A binder for this site on a bacterial HicB family antitoxin, from a type II toxin-antitoxin system, has to suit a chemically mixed surface. Helices and strands present tryptophan, leucine and isoleucine side chains among acidic ones, so covering the oily groups risks burying a charge without a partner.

The target sequence: MGDQERYDISEVSLKPSLLTVIIFPDSGRYVAKCPELDLATEMDTPHEAVEAIVQMLKEYAEDYHSREEMFARSPNRAHHKPYIDVLLECKTDWDIQELLEIKYGHLHLQPVSTGVA

The starting binder, a nanobody: QVQLVESGGGSVQAGGSLRLSCAASGQTSGIHIMGWFRQAPGKEREGVAALFVDTGIEYYADSVKGRFTVSLDNAKNTVYLQMNSLKPEDTALYYCAASSRTPISPGGVKRTHYWGQGTQVTVSA

Modelled complex:
């Protein structure tokens, strides 16, 4: 008889516990992008792209932690800290995967007409 | 509340196949990820496979890639693990897992983890 269920009751306000991963096709491959942390990777399949972005999240959180003073002073990266703290509490890939809201994006070919597509 | 019930475990010879099932019941609409873990005697529990419910994106541990396939039947709220080319190293107690998110007033989110009771898989040399 194992645990059938557990409850995590979040505080009234949402903590930064959700990261977005947008998957979209690009030139026969797939990009996974995490806009909250300004991370992106590209692989041959959506599954590989998600796998890669999960590893990037782990590596980024560890790097951020090891060089926190540098990142905390960066105007482009200091606001990542709350997400990093959550990521560092993750012990498994599942823990990270639970934080993800994965969405398929669409390739927009038209609105700007700025050039090559 | 969500209940997870695994089935399909058993004993097979190396090279054989098994299909595990995990039926979710109760308030399942908030589940966003389902998957499988395993724990062999004397080892820590490890993730095996996961599936993101809304997109169908699959995720596998390196040790099972190419041999195991996770899939979902949304109509039955049932996740499967097809295990092919089984090895003695795959012997373990296999657990279904799910994570759900439910809105709560005022504007919070309740996250709940669910685990099944496990189903034994034994692979003989």
């Amino acid at each position: 008889m194992g645990d059938q269920e557990r409850y995590d009751i979040s505080e009234v306000s949402l903590k930064p516990s959700l990261l977005t991963v947008i998957i979209f096709p690009d030139s026969g491959r797939y990009v996974a992008k995490c806009p909250e942390l300004d991370l992106a990777t590209e692989m041959d399949t959506p599954h590989e792209a998600v796998e890669a972005i999960v590893q990037m999240l782990k590596e980024y959180a560890e790097d951020y932690h090891s060089r926190e003073e540098m990142f905390a002073r960066s105007p482009n990266r200091a606001h990542h800290k709350p997400y990093i703290d959550v990521l560092l509490e993750c012990k498994t890939d599942w823990d990270i995967q639970e934080l993800l809201e994965i969405k398929y994006g669409h390739l927009h070919l038209q609105p700007v007409s700025t050039g090559v597509a | 509340q969500v209940q997870l019930v695994e089935s399909g475990g058993g004993s097979v010879q190396a090279g054989g196949s098994l299909r595990l099932s995990c039926a979710a019941s109760g308030q399942t609409s908030g589940i966003h990820i389902m998957g499988w873990f395993r724990q062999a005697p004397g080892k820590e529990r490890e993730g095996v496979a996961a599936l993101f419910v809304d997109t169908g994106i699959e995720y596998y541990a390196d040790s099972v890639k190419g041999r195991f396939t996770v899939s979902l039947d949304n109509a039955k709220n049932t996740v499967y693990l097809q295990m092919n080319s089984l090895k003695p190293e795959d012997t373990a107690l296999y657990y279904c897992a799910a994570s759900s998110r439910t809105p709560i007033s005022p504007g919070g989110v309740k996250r709940t983890h669910y685990w099944g009771q496990g189903t034994q898989v034994t692979v003989s040399a």

Residues are numbered sequentially along each chain, not by an antibody scheme. All structures here are modelled, and every outcome is a prediction from the modelled interface, not a measurement. Each step mutates the incumbent, the best design so far, and is compared with it.

Step 1 makes two CDR2 mutations, D to T at position 54 and I to T at position 57. Predicted binding is greatly reduced. The binder's D54 has no steady contact, but its I57 lies against target P46, H47, V50 and Y104. Threonine is smaller and more polar, and may fill that patch poorly. The variant cannot be placed reliably, so its contacts are unknown.

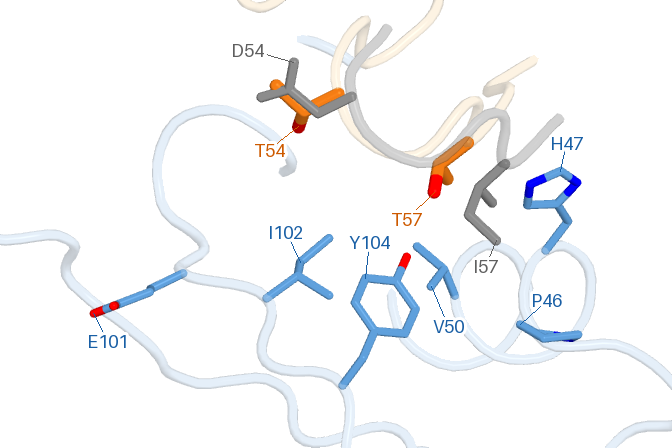
Binder mutations I to T at 57 and D to T at 54 near target P46, H47, V50 and Y104, with old side chains gray, new ones orange and target residues blue. These views use one predicted model apiece and draw its polar contacts as dashes; the text follows the consensus of the predictions, so the two can differ.

Step 2 pairs I to T at position 57 with Y to G at position 114 in CDR3. The result is a large predicted loss, again with no dependable pose. Binder Y114 has no steady target contact. The shared threonine is the natural suspect, although neither step tests it alone.

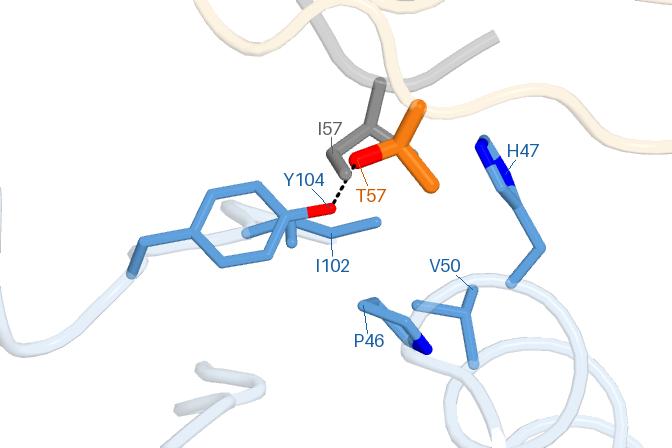
I to T at binder position 57, beside target P46, H47, V50, I102 and Y104.

Step 3 combines I to Y at position 57 with R to N at position 111 in CDR3. This is expected to reduce affinity sharply. Asparagine removes a positive charge near target K15, which ought to help, but tyrosine may be too bulky for the isoleucine's place. The placement is too uncertain to check either idea.

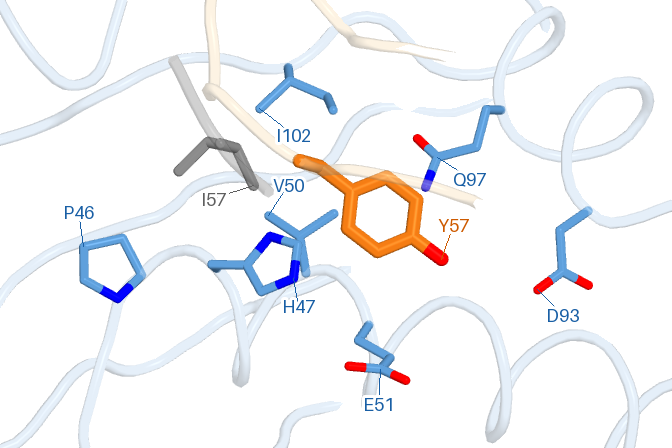
I to Y at binder position 57, with target P46, H47, V50 and I102.

Step 4 brings I to L at position 33 in CDR1 and V to I at position 109 in CDR3. Predicted binding is improved. Leucine keeps the contacts with target W94 and Q97 and also reaches E98. Where valine only grazes target L14, the longer isoleucine rests against L18. Elsewhere, binder R101 gains a hydrogen bond to the target's E98 backbone, and binder Y114 meets target Y7. A closer nonpolar fit is a plausible cause, and both mutations enter the incumbent.

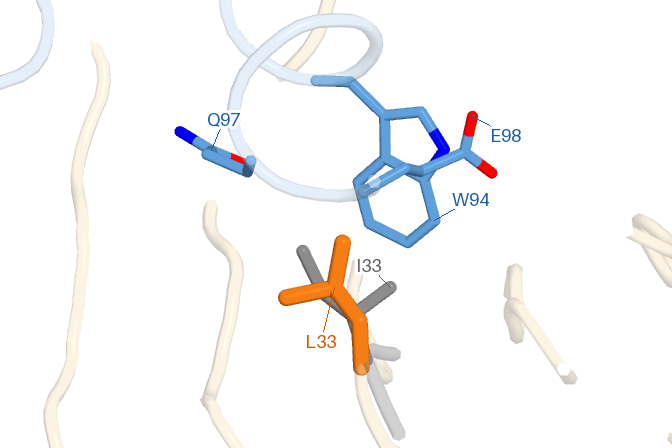
I to L at binder position 33, with target W94, Q97 and E98.

Step 5 tries Y to D at position 59 in CDR2 and I to L at position 109. The modelled interaction gets much weaker, and no trustworthy pose emerges. Binder Y59 lies along target E51, V54, D93 and Q97, hydrogen bonding to D93. Aspartate would trade that ring for a negative charge among acids. The leucine might also disturb the contact with target L18.

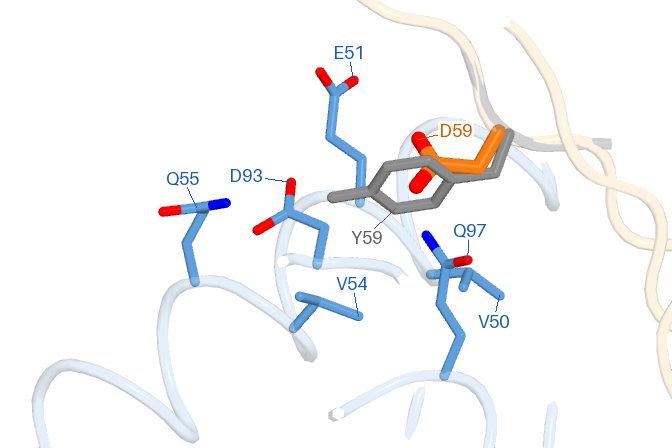
Y to D at binder position 59, overlaid on the earlier pose near target E51, V54, D93 and Q97.

Step 6 is P to L at position 103 in CDR3, and predicted binding is unchanged. Neither residue touches the target steadily, so the added nonpolar surface has no evident partner. Proline stays.

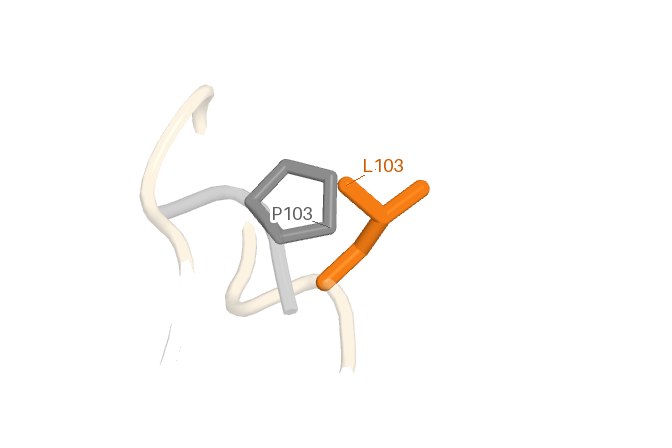
P to L at binder position 103, with no target residue close enough to draw.

In step 7, the mutations are E to L at position 58 in CDR2 and H to T at position 113 in CDR3. Together they are expected to enhance affinity. Glutamate only brushes target H47, whereas leucine lies against it and makes a backbone hydrogen bond to it. Threonine keeps histidine's hydrogen bond to target E98, and its nonpolar contact moves from E98 to W94.

The rest of CDR2 adjusts. Binder T55 gains a backbone hydrogen bond to target Y104, binder I57 trades Y104 for target I23, and binder Y59 loses target V54 and Q97. The credit cannot be divided, and the pair carries forward.

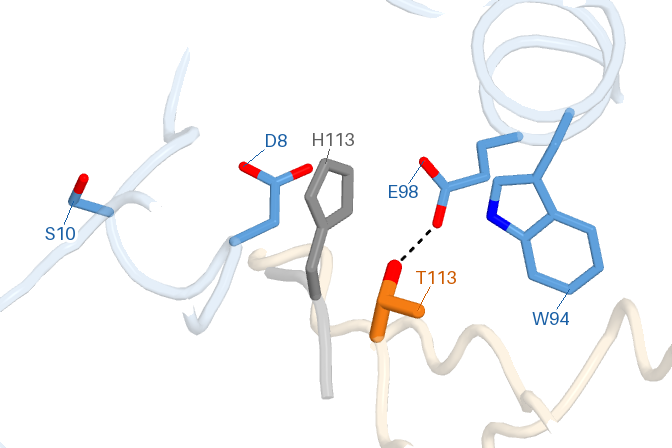
H to T at binder position 113, near target W94 and E98.

Step 8 joins I to Y at position 57 with K to A at position 110 in CDR3. Predicted binding falls steeply. Tyrosine keeps target I23, P46 and V50 but exchanges H47 for I102, while position 110 is marginal before and after. The binder shifts, gaining contacts through its Y59 and Y60 but losing those between its T55 and target Y104. The larger ring may be pushing CDR2 out of place.

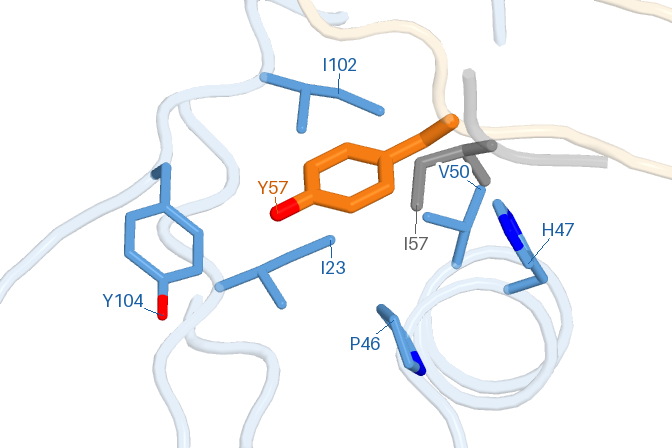
I to Y at binder position 57, among target I23, P46, H47, V50, I102 and Y104.

Step 9 introduces Y to R at position 59 and, in CDR3, R to I at position 101. These are predicted to impair binding severely. Binder Y59 had been hydrogen bonding to target D93, and binder R101 touching target L18 and bonding to the L100 backbone. In the shifted pose, neither replacement makes steady contact. Isoleucine cannot donate a side-chain hydrogen bond, and arginine at 59 finds no salt bridge despite the target's acids.

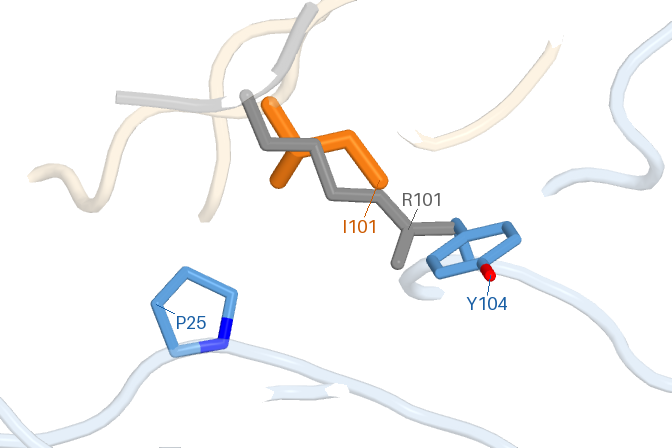
R to I at binder position 101, with the old binder overlaid on the new pose near target P25 and Y104.

Step 10 makes G to S at position 35 in CDR1 and T to G at position 112 in CDR3. A large predicted loss follows, with the pose unresolved. Binder G35 only skims target W94, and binder T112 skims target D8 and I9, so lost contacts explain little. Serine might crowd the tryptophan, or glycine might loosen the loop.

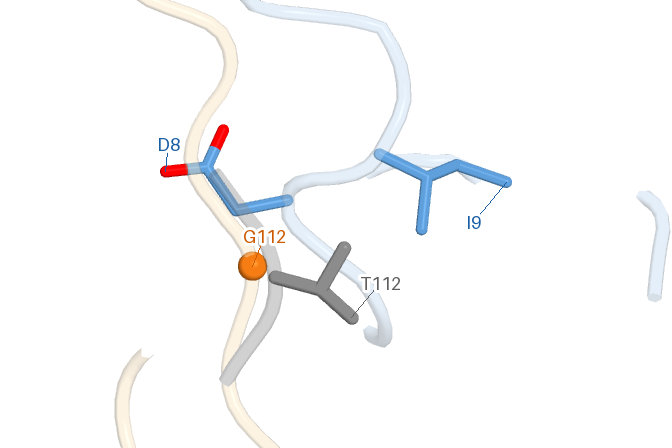
T to G at binder position 112, overlaid on the earlier pose beside target D8 and I9.

Step 11 is F to I at position 52 in CDR2. Predicted binding is strongly reduced, and the binder has no reliable placement. Phenylalanine spans target Q97, L100 and I102. Isoleucine is also hydrophobic, so the ring's reach and flat shape probably matter.

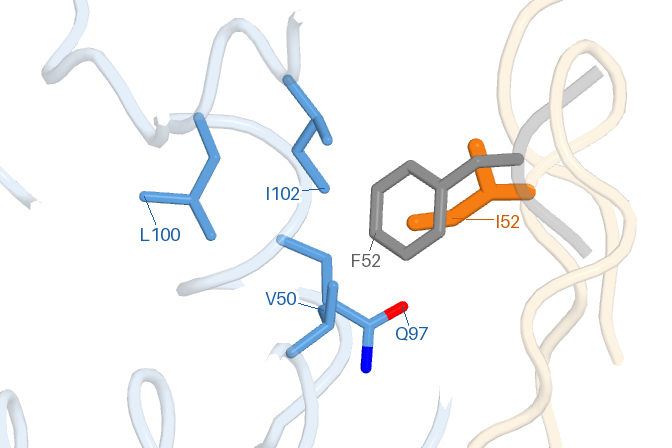
F to I at binder position 52, with target V50, Q97, L100 and I102.

Step 12 combines L to E at position 58 with G to Y at position 108 in CDR3. The modelled interaction is about as strong as before. Glutamate loses the close fit against target H47 but retains the backbone hydrogen bond, suggesting that the bond does not need leucine. Glycine grazes target V12, and tyrosine does no more at L14 and K15. Neighboring contacts are gained and lost, and the incumbent stands.

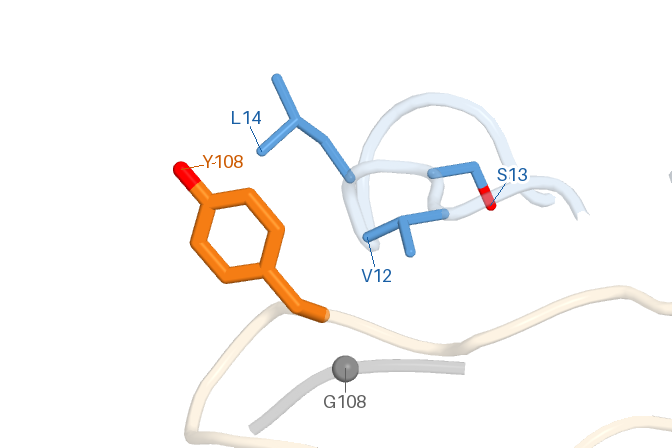
G to Y at binder position 108, near target V12, S13 and L14.

Step 13 is G to D at position 56 in CDR2, which is predicted to improve binding. Both residues make only glancing contact with target H47. The pose shifts, but the contacts do not explain the gain. Aspartate joins the incumbent.

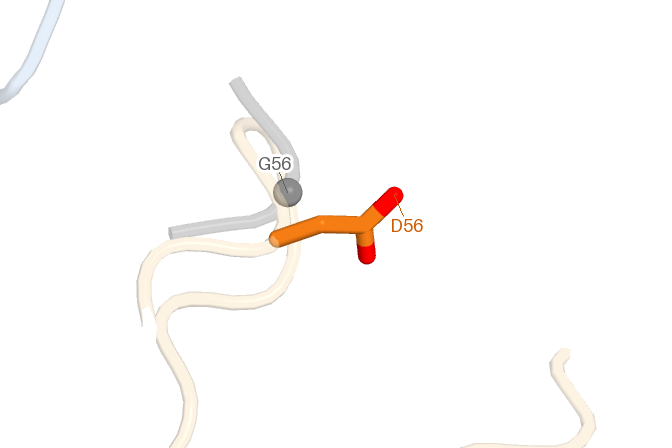
G to D at binder position 56, with no target residue near enough to draw.

Step 14 pairs F to H at position 52 with G to P at position 108. Expected affinity drops sharply. Histidine still touches target Q97 and I102 and adds a hydrogen bond to Q97, but gives up L100. The binder moves, and its Y59 loses the bond to target D93. A smaller, polar ring seems a poor substitute, though proline, which stays peripheral, could also distort CDR3.

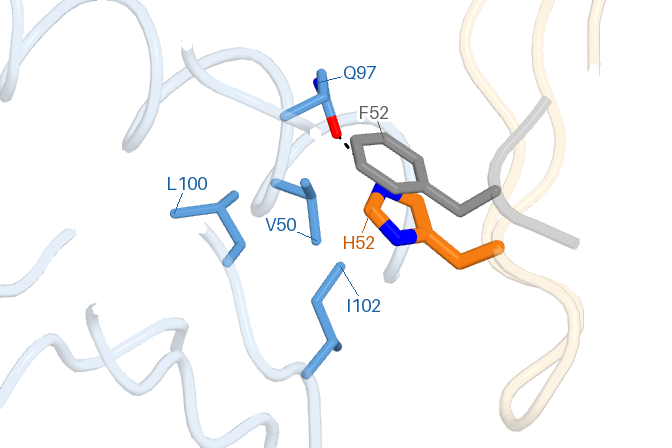
F to H at binder position 52, beside target Q97, L100 and I102.

Step 15 makes F to R at position 52, and the modelled interaction gets far weaker. Arginine hydrogen bonds to target Q97 and the Q97 and L100 backbone, but of the ring's nonpolar contacts keeps only I102. As the pose shifts, binder I57 leaves target P46 and binder L58 loses its bond to target H47. The new hydrogen bonds apparently cannot repay the lost fit.

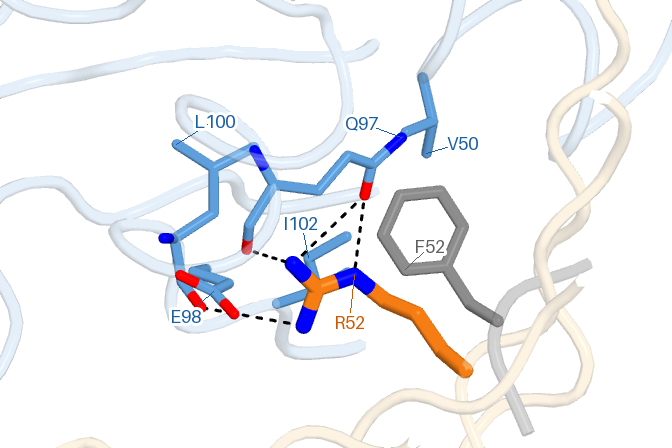
F to R at binder position 52, with target Q97, E98, L100 and I102.

Step 16 tests F to S at position 52 with A to M at position 97 in CDR3. The predicted loss is large, and the pose uncertain. Serine would leave the ring's space mostly empty, while methionine may be too long where the binder's alanine already meets target W94.

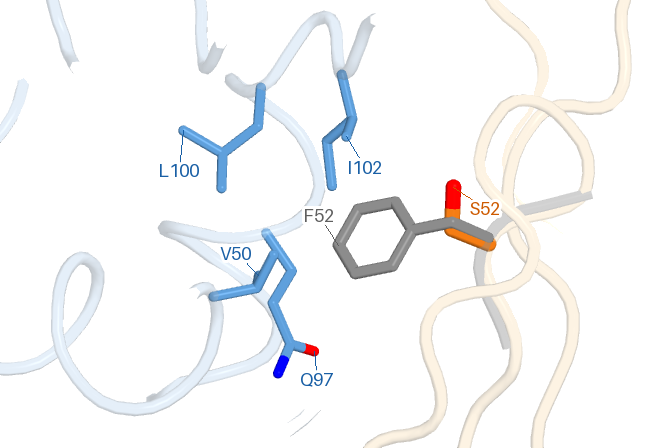
F to S at binder position 52, overlaid on the earlier pose near target Q97, L100 and I102.

Step 17 combines F to L at position 52 with G to R at position 107 in CDR3. Predicted binding is much reduced, without a credible pose. Binder G107 has no steady contact to lose. Leucine, like isoleucine, may fail to cover the ring's patch, though the arginine could contribute.

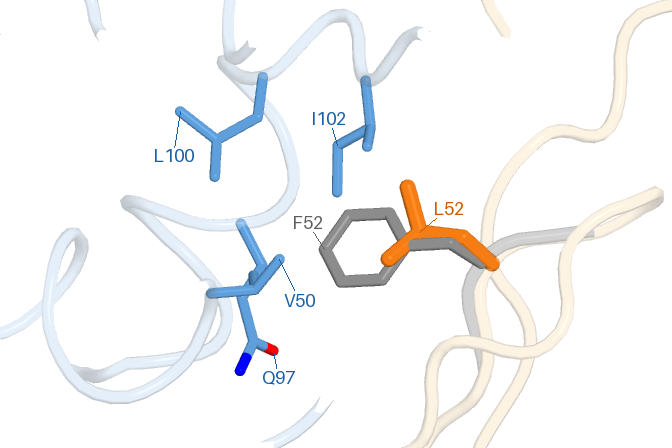
F to L at binder position 52, overlaid on the earlier pose with target V50, Q97, L100 and I102.

The overall best is the design from step 13, carrying L33, D56, L58, I109 and T113. Its interface is confidently modelled, and it shows a large predicted gain over the start.

Its sequence: QVQLVESGGGSVQAGGSLRLSCAASGQTSGIHLMGWFRQAPGKEREGVAALFVDTDILYYADSVKGRFTVSLDNAKNTVYLQMNSLKPEDTALYYCAASSRTPISPGGIKRTTYWGQGTQVTVSA

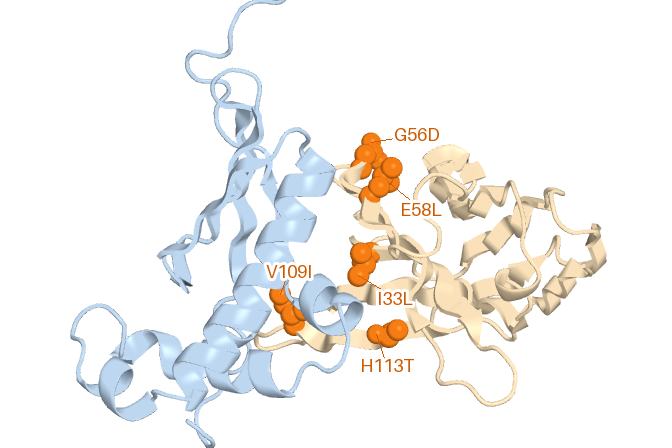
The final complex, with the target pale blue, the binder pale orange and side chains that differ from the start as orange spheres.

The predictions favor a binder that covers this target's nonpolar patches with well-matched shapes. The clearest preference is phenylalanine at binder position 52, against target Q97, L100 and I102. Isoleucine at 57 suits target I23, P46, H47 and V50, though its alternatives appear only in pairs. Binder L33, F37, A50, A97 and T113 surround target W94, while binder I109 and R101 cover target L18.

Polar partners complete the modelled interface. Binder Y59 bonds to target D93, binder S99 and T113 to target E98, and binder R101 to the target backbone, while binder K65 pairs with target E51. CDR2 adds backbone bonds to target H47 and Y104, and aspartate is favored at binder position 56 for unclear reasons.

The predictions argue against replacing the binder's ring at 52, even for extra hydrogen bonds. More tentatively, they disfavor threonine or tyrosine at 57 and a charge at 59. Added bulk at 103 or 108, where the target is hardly in reach, brings no predicted gain.